Side-chain changes in a minibinder against an aminoacyl-tRNA synthetase anticodon-binding domain

The target is an aminoacyl-tRNA synthetase class I anticodon-binding domain-containing protein from Planctomycetota.

Target sequence: MHRLSVDEKLAFMLPLLIKAKLVADPVPPEAAATVRRVIEASGDRLKVGGDILAYADFFLVDEPPLDEAAVKQRLEKPGVGDLMAKYAAAIRSVEPFEPAPLEESLKRVVEEAGAKVGDLVHAVRVAVTGKTVGPGLYDCLAILGREKSLVRLEKALPLCG

Starting binder sequence: SLKGFHKELGMNELEFQKFLYKLIAIMSKEVKRLEKKGDKKGAKIAEKIHDFLDQELYIIFDQ

Predicted starting complex, target first:
Amino acid sequence: MHRLSVDEKLAFMLPLLIKAKLVADPVPPEAAATVRRVIEASGDRLKVGGDILAYADFFLVDEPPLDEAAVKQRLEKPGVGDLMAKYAAAIRSVEPFEPAPLEESLKRVVEEAGAKVGDLVHAVRVAVTGKTVGPGLYDCLAILGREKSLVRLEKALPLCG
Amino acid sequence: SLKGFHKELGMNELEFQKFLYKLIAIMSKEVKRLEKKGDKKGAKIAEKIHDFLDQELYIIFDQ
């Protein structure tokens, strides 16, 4: 069976990320740890020979470019700014900063606002990744960490409807 | 549920995620078009389809 371990995927993927100038050479330990977490969160969805950089690039830059069509579709929708601001406020105090509590907080925000989960979850993905694909949202947030997640959510607020 | 349906379409999961996102965008535009046209019944049907797909996108890829 040709299933690769996390270590094998990491050894294959780090040279590609260096070539794309997303990771320094030699690889800083923190960058290697981030890429390992991306591999773990992505599972078999992320093929070694596939679109690997699309799954990892937004973790490795300060400000990922935002997909213009996704911004229009998800952020500019009326009421999203209010939901986004409430979620950013909620995650300031989420402990631990891990997928399950992050999901619980998002569901609470949408429930209290009488909104649909898709109205917030898909907007948050665009805000923190700049795109419409990637690892599950709550894994993305946990990997980015509280500070980077908040910076990206807050920078997206002026774009929201 | 549409979980696993990408296999019947000959798509991998990344292709399917992109496909659903595009289809949802198409449905969003269709709702607006039908509302502008004054077709309230058609707009409500299109909105239900949009909301179903939007929820499936979440269930499959973010939950």

All structures and binding outcomes described here are computed predictions, and none has been measured.

The predicted verdict on His6Tyr/Tyr21Leu is a setback relative to the starting design. Binder position 6 makes no lasting contact with either side chain. Tyr21, in the second helix, lies against target Gln73, Arg74 and Thr132 and hydrogen bonds to Arg74, whereas leucine keeps only Thr132. Binder Asp54 also loses a hydrogen bond to target His122. Losing these polar contacts without replacement may explain the decline.

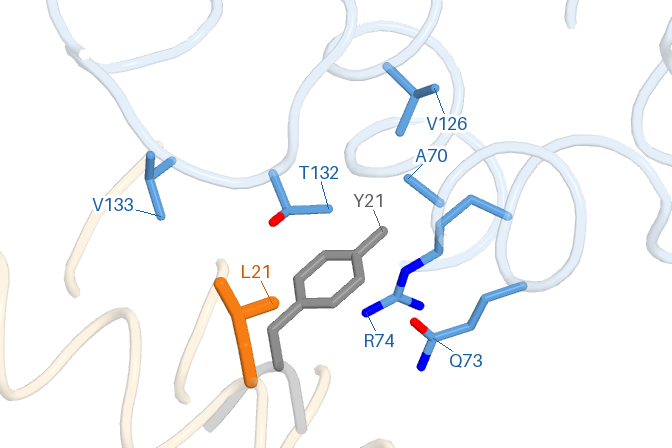
Tyr21Leu, with the old side chain in gray, the new one in orange and target residues, including Gln73, Arg74 and Thr132, in blue. The close-ups each come from a single predicted structure, whose polar contacts are dashed; the text goes by what most predictions agree on, which may be fewer bonds.

With Lys3Arg/Glu13Tyr, the binder is predicted to rank above the starting design, and this variant becomes the running best. Binder position 3 has no stable contact before or after. Tyr13 gives up the glutamate's salt bridge to target Arg45 but still rests against it, while the backbones of binder Ile60 and Phe61 gain hydrogen bonds to that arginine. Arg45, released from the salt bridge, may be freer to reach the third helix.

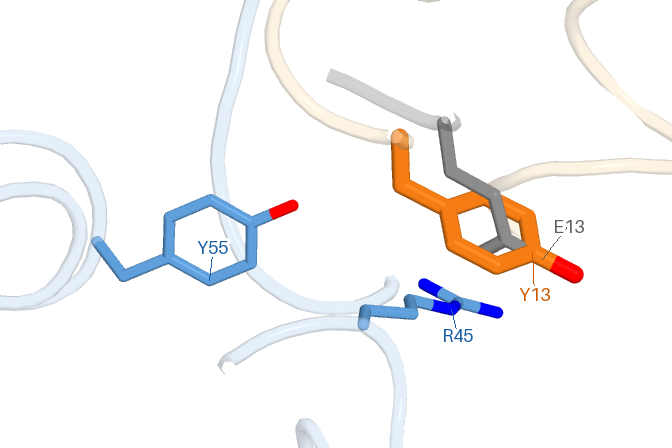
Glu13Tyr beside target Arg45 and Tyr55.

Once Tyr13Glu/Leu57Ser is introduced, the modelled binding becomes weaker. The salt bridge to target Arg45 returns and the backbone bonds from binder Ile60 and Phe61 disappear, which supports the idea that these arrangements compete. However, Ser57 also hardly reaches target His122, which leucine packed against, and binder Leu14 loses contact with target Asp51, so the cause may be shared.

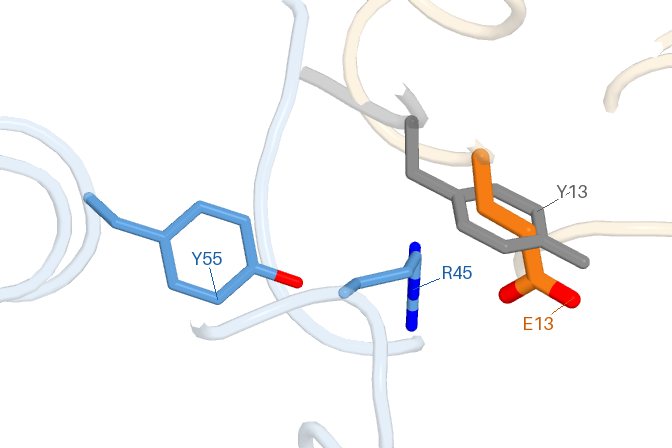
Tyr13Glu beside target Arg45 and Tyr55.

For Ile24Ala/Gln55Met, the binding prediction is a gain, and both mutations join the running best. Binder position 24 only grazes target Gln73 and Arg74 with either residue. Met55, in the third helix, settles against target Val117, a nonpolar neighbour better suited to methionine than to glutamine. Binder Tyr21 also shifts, gaining hydrogen bonds to target His122 and, through backbone, to Gln73, while binder Asp54 loses a bond to His122. Either mutation could contribute.

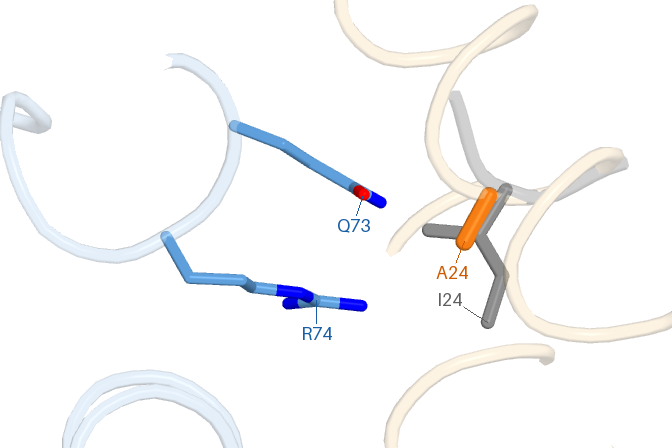
Ile24Ala near target Gln73 and Arg74.

Lys18Asn/Glu47Asp amounts to a neutral change in the predictions and is not carried forward. Binder Lys18 leans on target Val133, whereas asparagine only brushes Val133 and Thr132. Asp47, though shorter than glutamate, preserves the salt bridge to target Lys116. The packing at position 18 thus appears dispensable, and either acid seems adequate at 47.

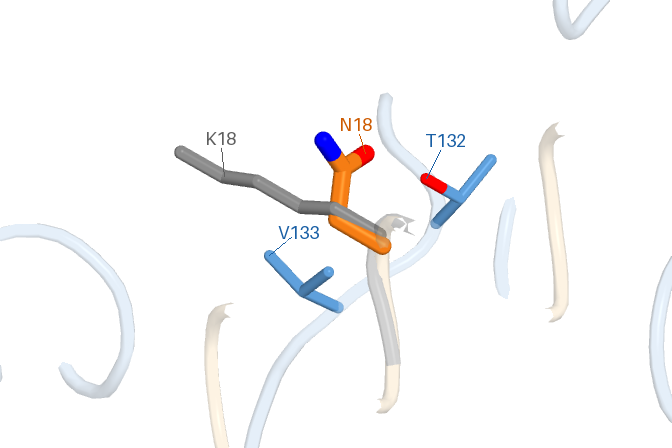
Lys18Asn near target Thr132 and Val133.

With Asp54Ser/Tyr58Arg, the binder is expected to rank far below the running best, and no reliable bound structure emerges. In the running best, Asp54 forms a salt bridge with target Arg74 and lies against Gly118 and His122. Binder Tyr58 packs among target Lys107, Val117, Val121 and Tyr138 and hydrogen bonds to Glu103 and Tyr138. Serine cannot supply the charge, and arginine would bring a positive group near the valines and Lys107, so both are plausible causes.

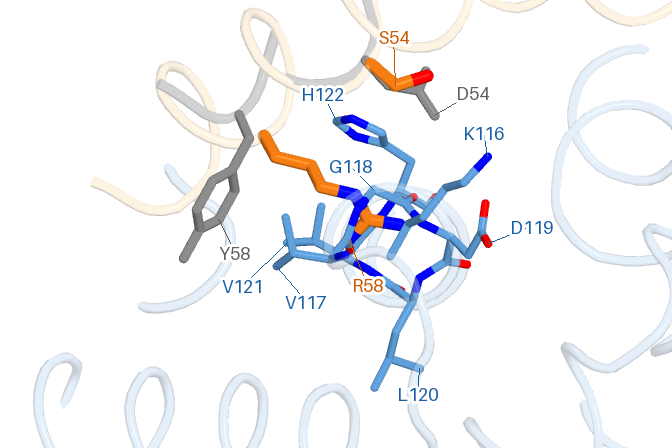
Asp54Ser/Tyr58Arg laid onto the earlier design's pose, near target Val117, Gly118, Asp119, Val121 and His122.

Introducing Gln17Phe/Tyr58Asn makes predicted binding much weaker, again leaving the pose uncertain. Binder Gln17 ordinarily contacts target Val133 and hydrogen bonds to the backbone of Gly134, a bond that a phenylalanine side chain cannot make. Asn58 is polar but probably too small to replace the tyrosine ring against target Val117 and Val121. The two effects cannot be separated.

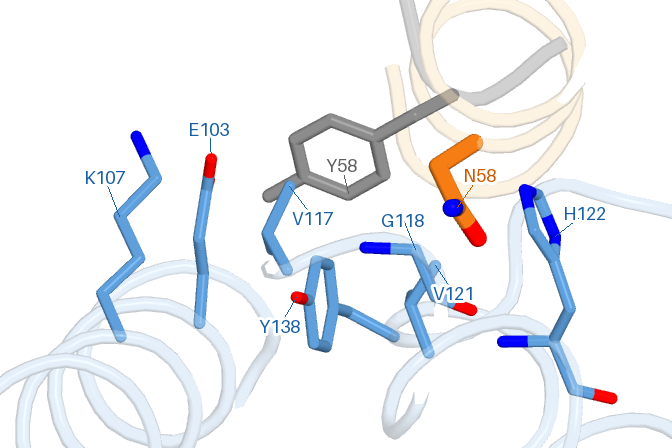
Tyr58Asn laid onto the earlier design's pose, among target Glu103, Lys107, Val117, Val121 and Tyr138.

When Glu47Asp/Phe61Glu is examined for binding, the computed result is a large loss. Binder Asp47 keeps its salt bridge to target Lys116 and was tolerated earlier, so suspicion falls on position 61. Glu61 retains the backbone bond to target Arg45 and even adds a salt bridge to Arg125, while binder Tyr21 moves from target His122 toward Ala70. These contacts do not readily explain so large a decline, although the phenyl ring may help support the binder's own fold.

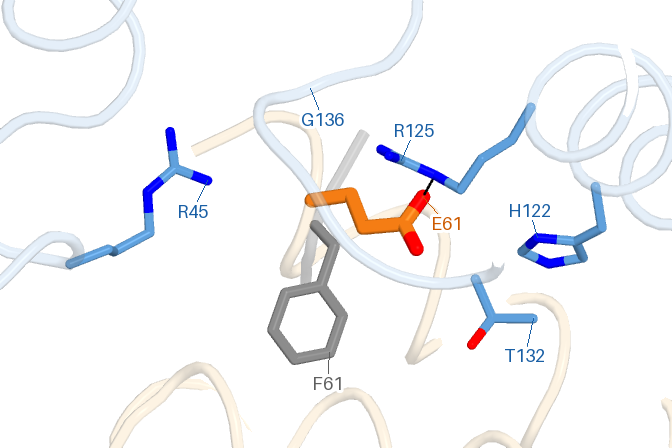
Phe61Glu near target Arg45, His122 and Arg125.

The predicted verdict on Ile60Ala/Asp62Ala is a major setback. Binder Asp62 forms a salt bridge with target Arg125, packs against Leu137 and hydrogen bonds to its backbone; alanine retains only a bond between the two main chains. The backbone bonds from binder positions 60 and 61 to target Arg45 also vanish. The end of the third helix thus appears to lose its hold on both arginines.

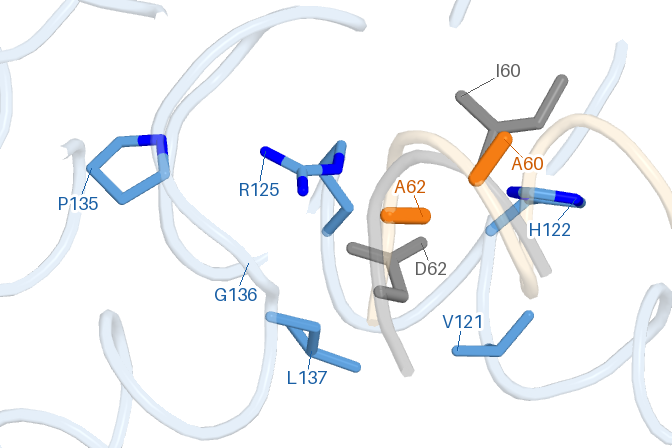
Ile60Ala/Asp62Ala near target Val121, Arg125 and Leu137.

With Leu57Gln/Ile60Tyr, the binder likely ranks far below the running best in predicted binding. Gln57 still lies against target His122, but Tyr60 scarcely meets target Arg45 and lacks the backbone bond present with isoleucine. Binder Tyr21 also loses its bonds to target Gln73 and His122. Since Ile60 bonded through its main chain, the larger side chain may act indirectly by displacing the helix, though Gln57 could also be responsible.

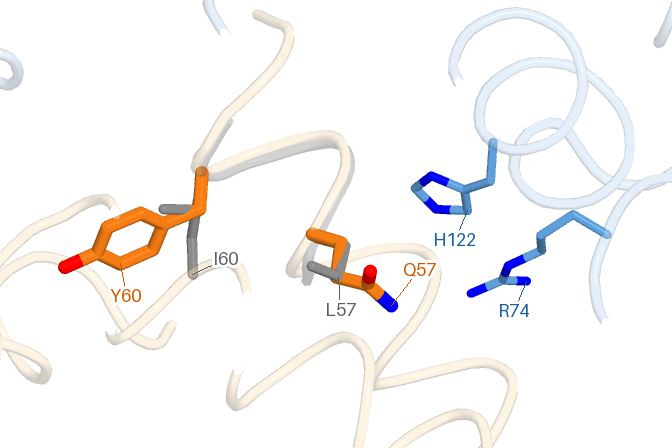
Leu57Gln/Ile60Tyr near target Arg74 and His122.

Once Tyr13Trp/Asp62Leu is introduced, the design is predicted to be a much weaker binder. Trp13 rests on target Arg45 as tyrosine did, though binder Leu14 loses contact with target Tyr55. Leu62 packs against target Tyr138 but gives up the aspartate's links to Arg125 and Leu137. Nonpolar packing seems a poor substitute for a carboxylate here, although tryptophan's share is unknown.

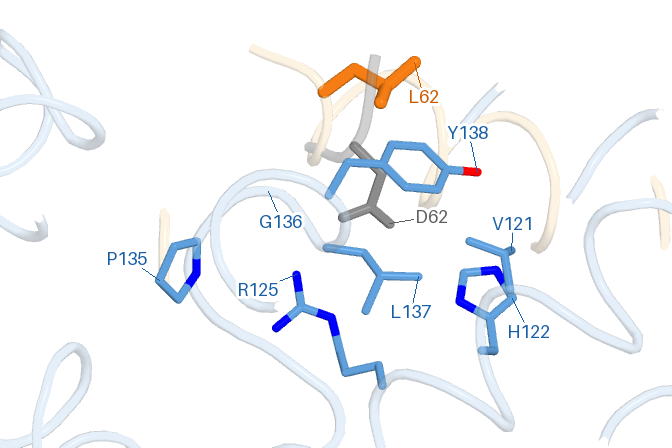
Asp62Leu near target Arg125, Leu137 and Tyr138.

For Leu14Lys/Tyr58Arg, the binding prediction is a large loss, with no trustworthy pose. Binder Leu14 normally sits against target Ala54, Tyr55 and Val133, a largely nonpolar patch where the charge of lysine is probably unwelcome. Arg58 again removes the aromatic ring from beside target Val117 and Val121. Every replacement of binder Tyr58 so far accompanies an uncertain pose, which implicates it, albeit always alongside another mutation.

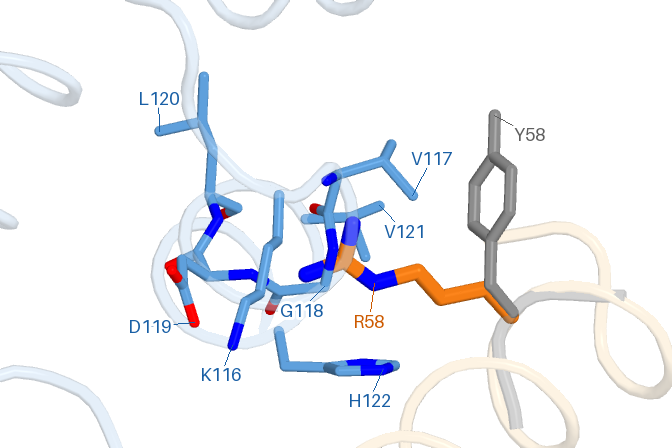
Tyr58Arg laid onto the earlier design's pose, near target Val117, Gly118, Val121 and His122.

Asp51Gly/Gln63Asp amounts to a setback in the predictions. Glycine removes both the packing and the salt bridge between binder Asp51 and target Lys116, and may also loosen the helix. At the binder's C-terminus, Gln63 hydrogen bonds to target Glu103, whereas aspartate places a like charge beside it. Both mutations appear electrostatically unfavorable.

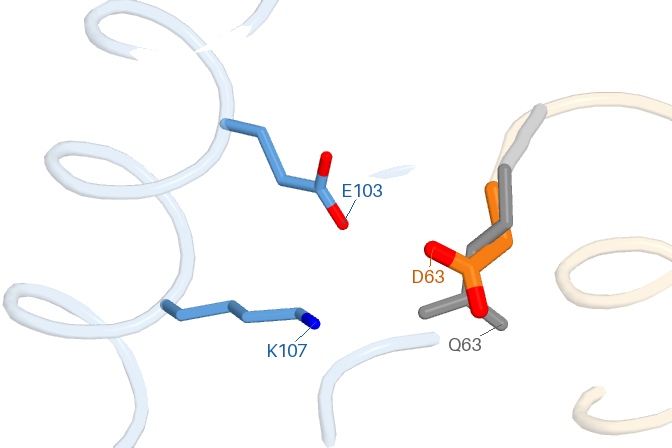
Gln63Asp near target Glu103 and Lys107.

With Ile60Leu/Asp62Tyr, the binder is expected to fall far below the running best. Tyr62 spreads over target Val121, His122, Arg125 and Leu137 and hydrogen bonds to His122 and Arg125, but the salt bridge is gone. Leu60 lacks the backbone bond to target Arg45, and the bonds made by binder Gln17 and Tyr21 rearrange. Broader contact apparently fails to compensate for the missing charge, the change at position 60, or both.

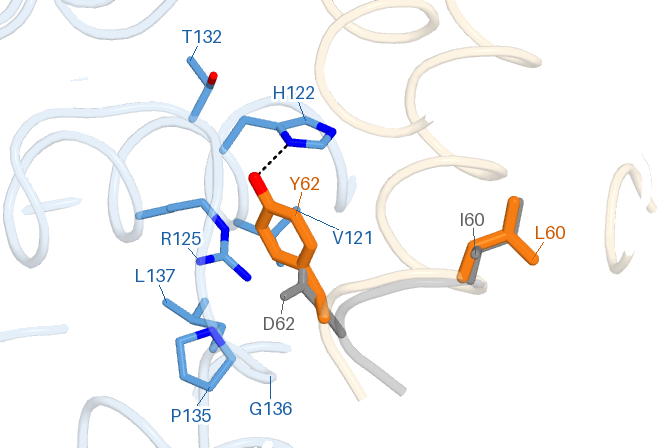
Ile60Leu/Asp62Tyr near target Val121, His122, Arg125 and Leu137.

Introducing Tyr21Ser/Leu57Asn makes predicted binding tighter, and this variant becomes the running best. Ser21 keeps the backbone-mediated bond to target Gln73 and the packing on Thr132, but no longer reaches His122. Asn57 lies against His122 as leucine did. The contacts alone do not explain the gain; smaller or more polar side chains here might ease crowding around the histidine. The ring at position 21 is evidently dispensable in this setting.

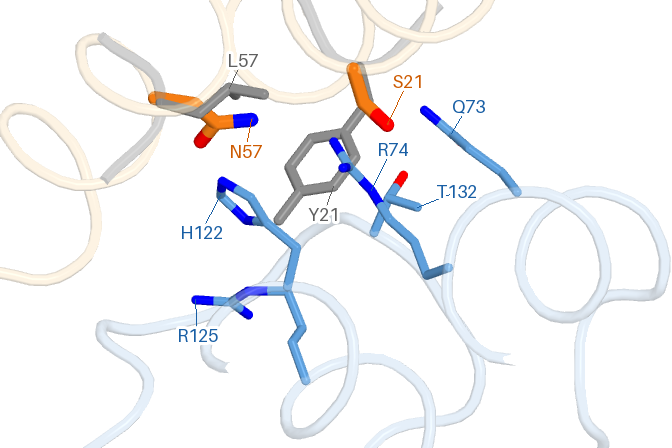
Tyr21Ser/Leu57Asn near target Gln73, His122 and Thr132.

When Leu14Ala/Ile60Val is examined for binding, the computed result is a large loss. Ala14 no longer reaches target Ala54, Tyr55 or Val133, and binder Met55 slips off target Val117. Binder position 60, by now only marginally in contact with target Arg45, remains so as valine. The vacated nonpolar patch is the more evident explanation, though an effect of valine on the helix is possible.

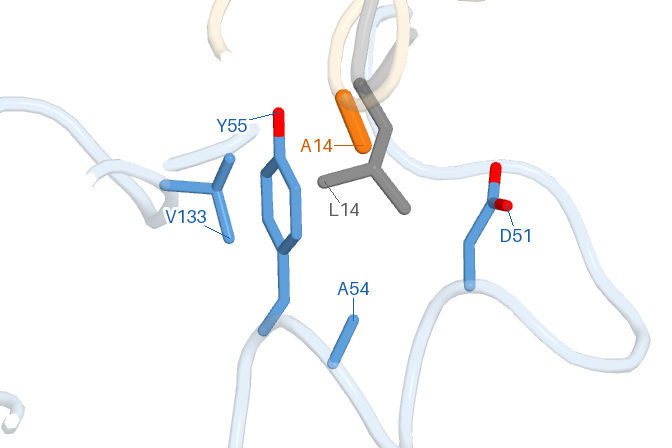
Leu14Ala near target Ala54, Tyr55 and Val133.

The best design overall carries Lys3Arg/Glu13Tyr/Tyr21Ser/Ile24Ala/Gln55Met/Leu57Asn. It is predicted to bind far better than the starting design, with a confidently modelled interface.

Final binder sequence: SLRGFHKELGMNYLEFQKFLSKLAAIMSKEVKRLEKKGDKKGAKIAEKIHDFLDMENYIIFDQ

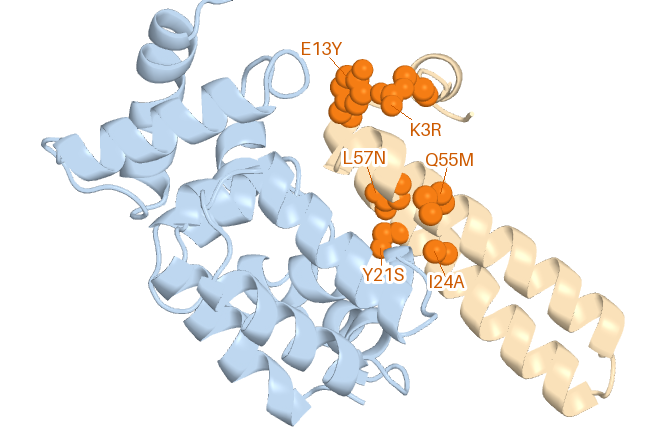
The whole final complex, with the target in pale blue, the binder in pale orange and side chains that differ from the start as orange spheres.

The predictions favor a binder that covers the target's nonpolar patches and complements the charges around them, although the paired mutations leave individual contributions inferred. In the third helix, this means Tyr58 against target Val117, Val121 and Tyr138 with a hydrogen bond to Glu103, and Met55 against Val117. Acids are favored at binder positions 47 and 51 for target Lys116, at 54 for Arg74 and at 62 for Arg125. In the second helix, the preferred residues are Leu14 against target Ala54, Tyr55 and Val133, Gln17 at the Gly134 backbone, and tyrosine over glutamate at 13 beside Arg45. Binder Ser21 and Asn57 are favored as a pair.

The predictions discourage replacing binder Tyr58, shrinking or charging Leu14, neutralizing Asp62, and placing an acid at position 63 beside target Glu103. Binder Ile60 and Phe61 are also best retained despite their limited direct contact, since every variant altering either fares much worse in the models, even when it adds a salt bridge or broader packing.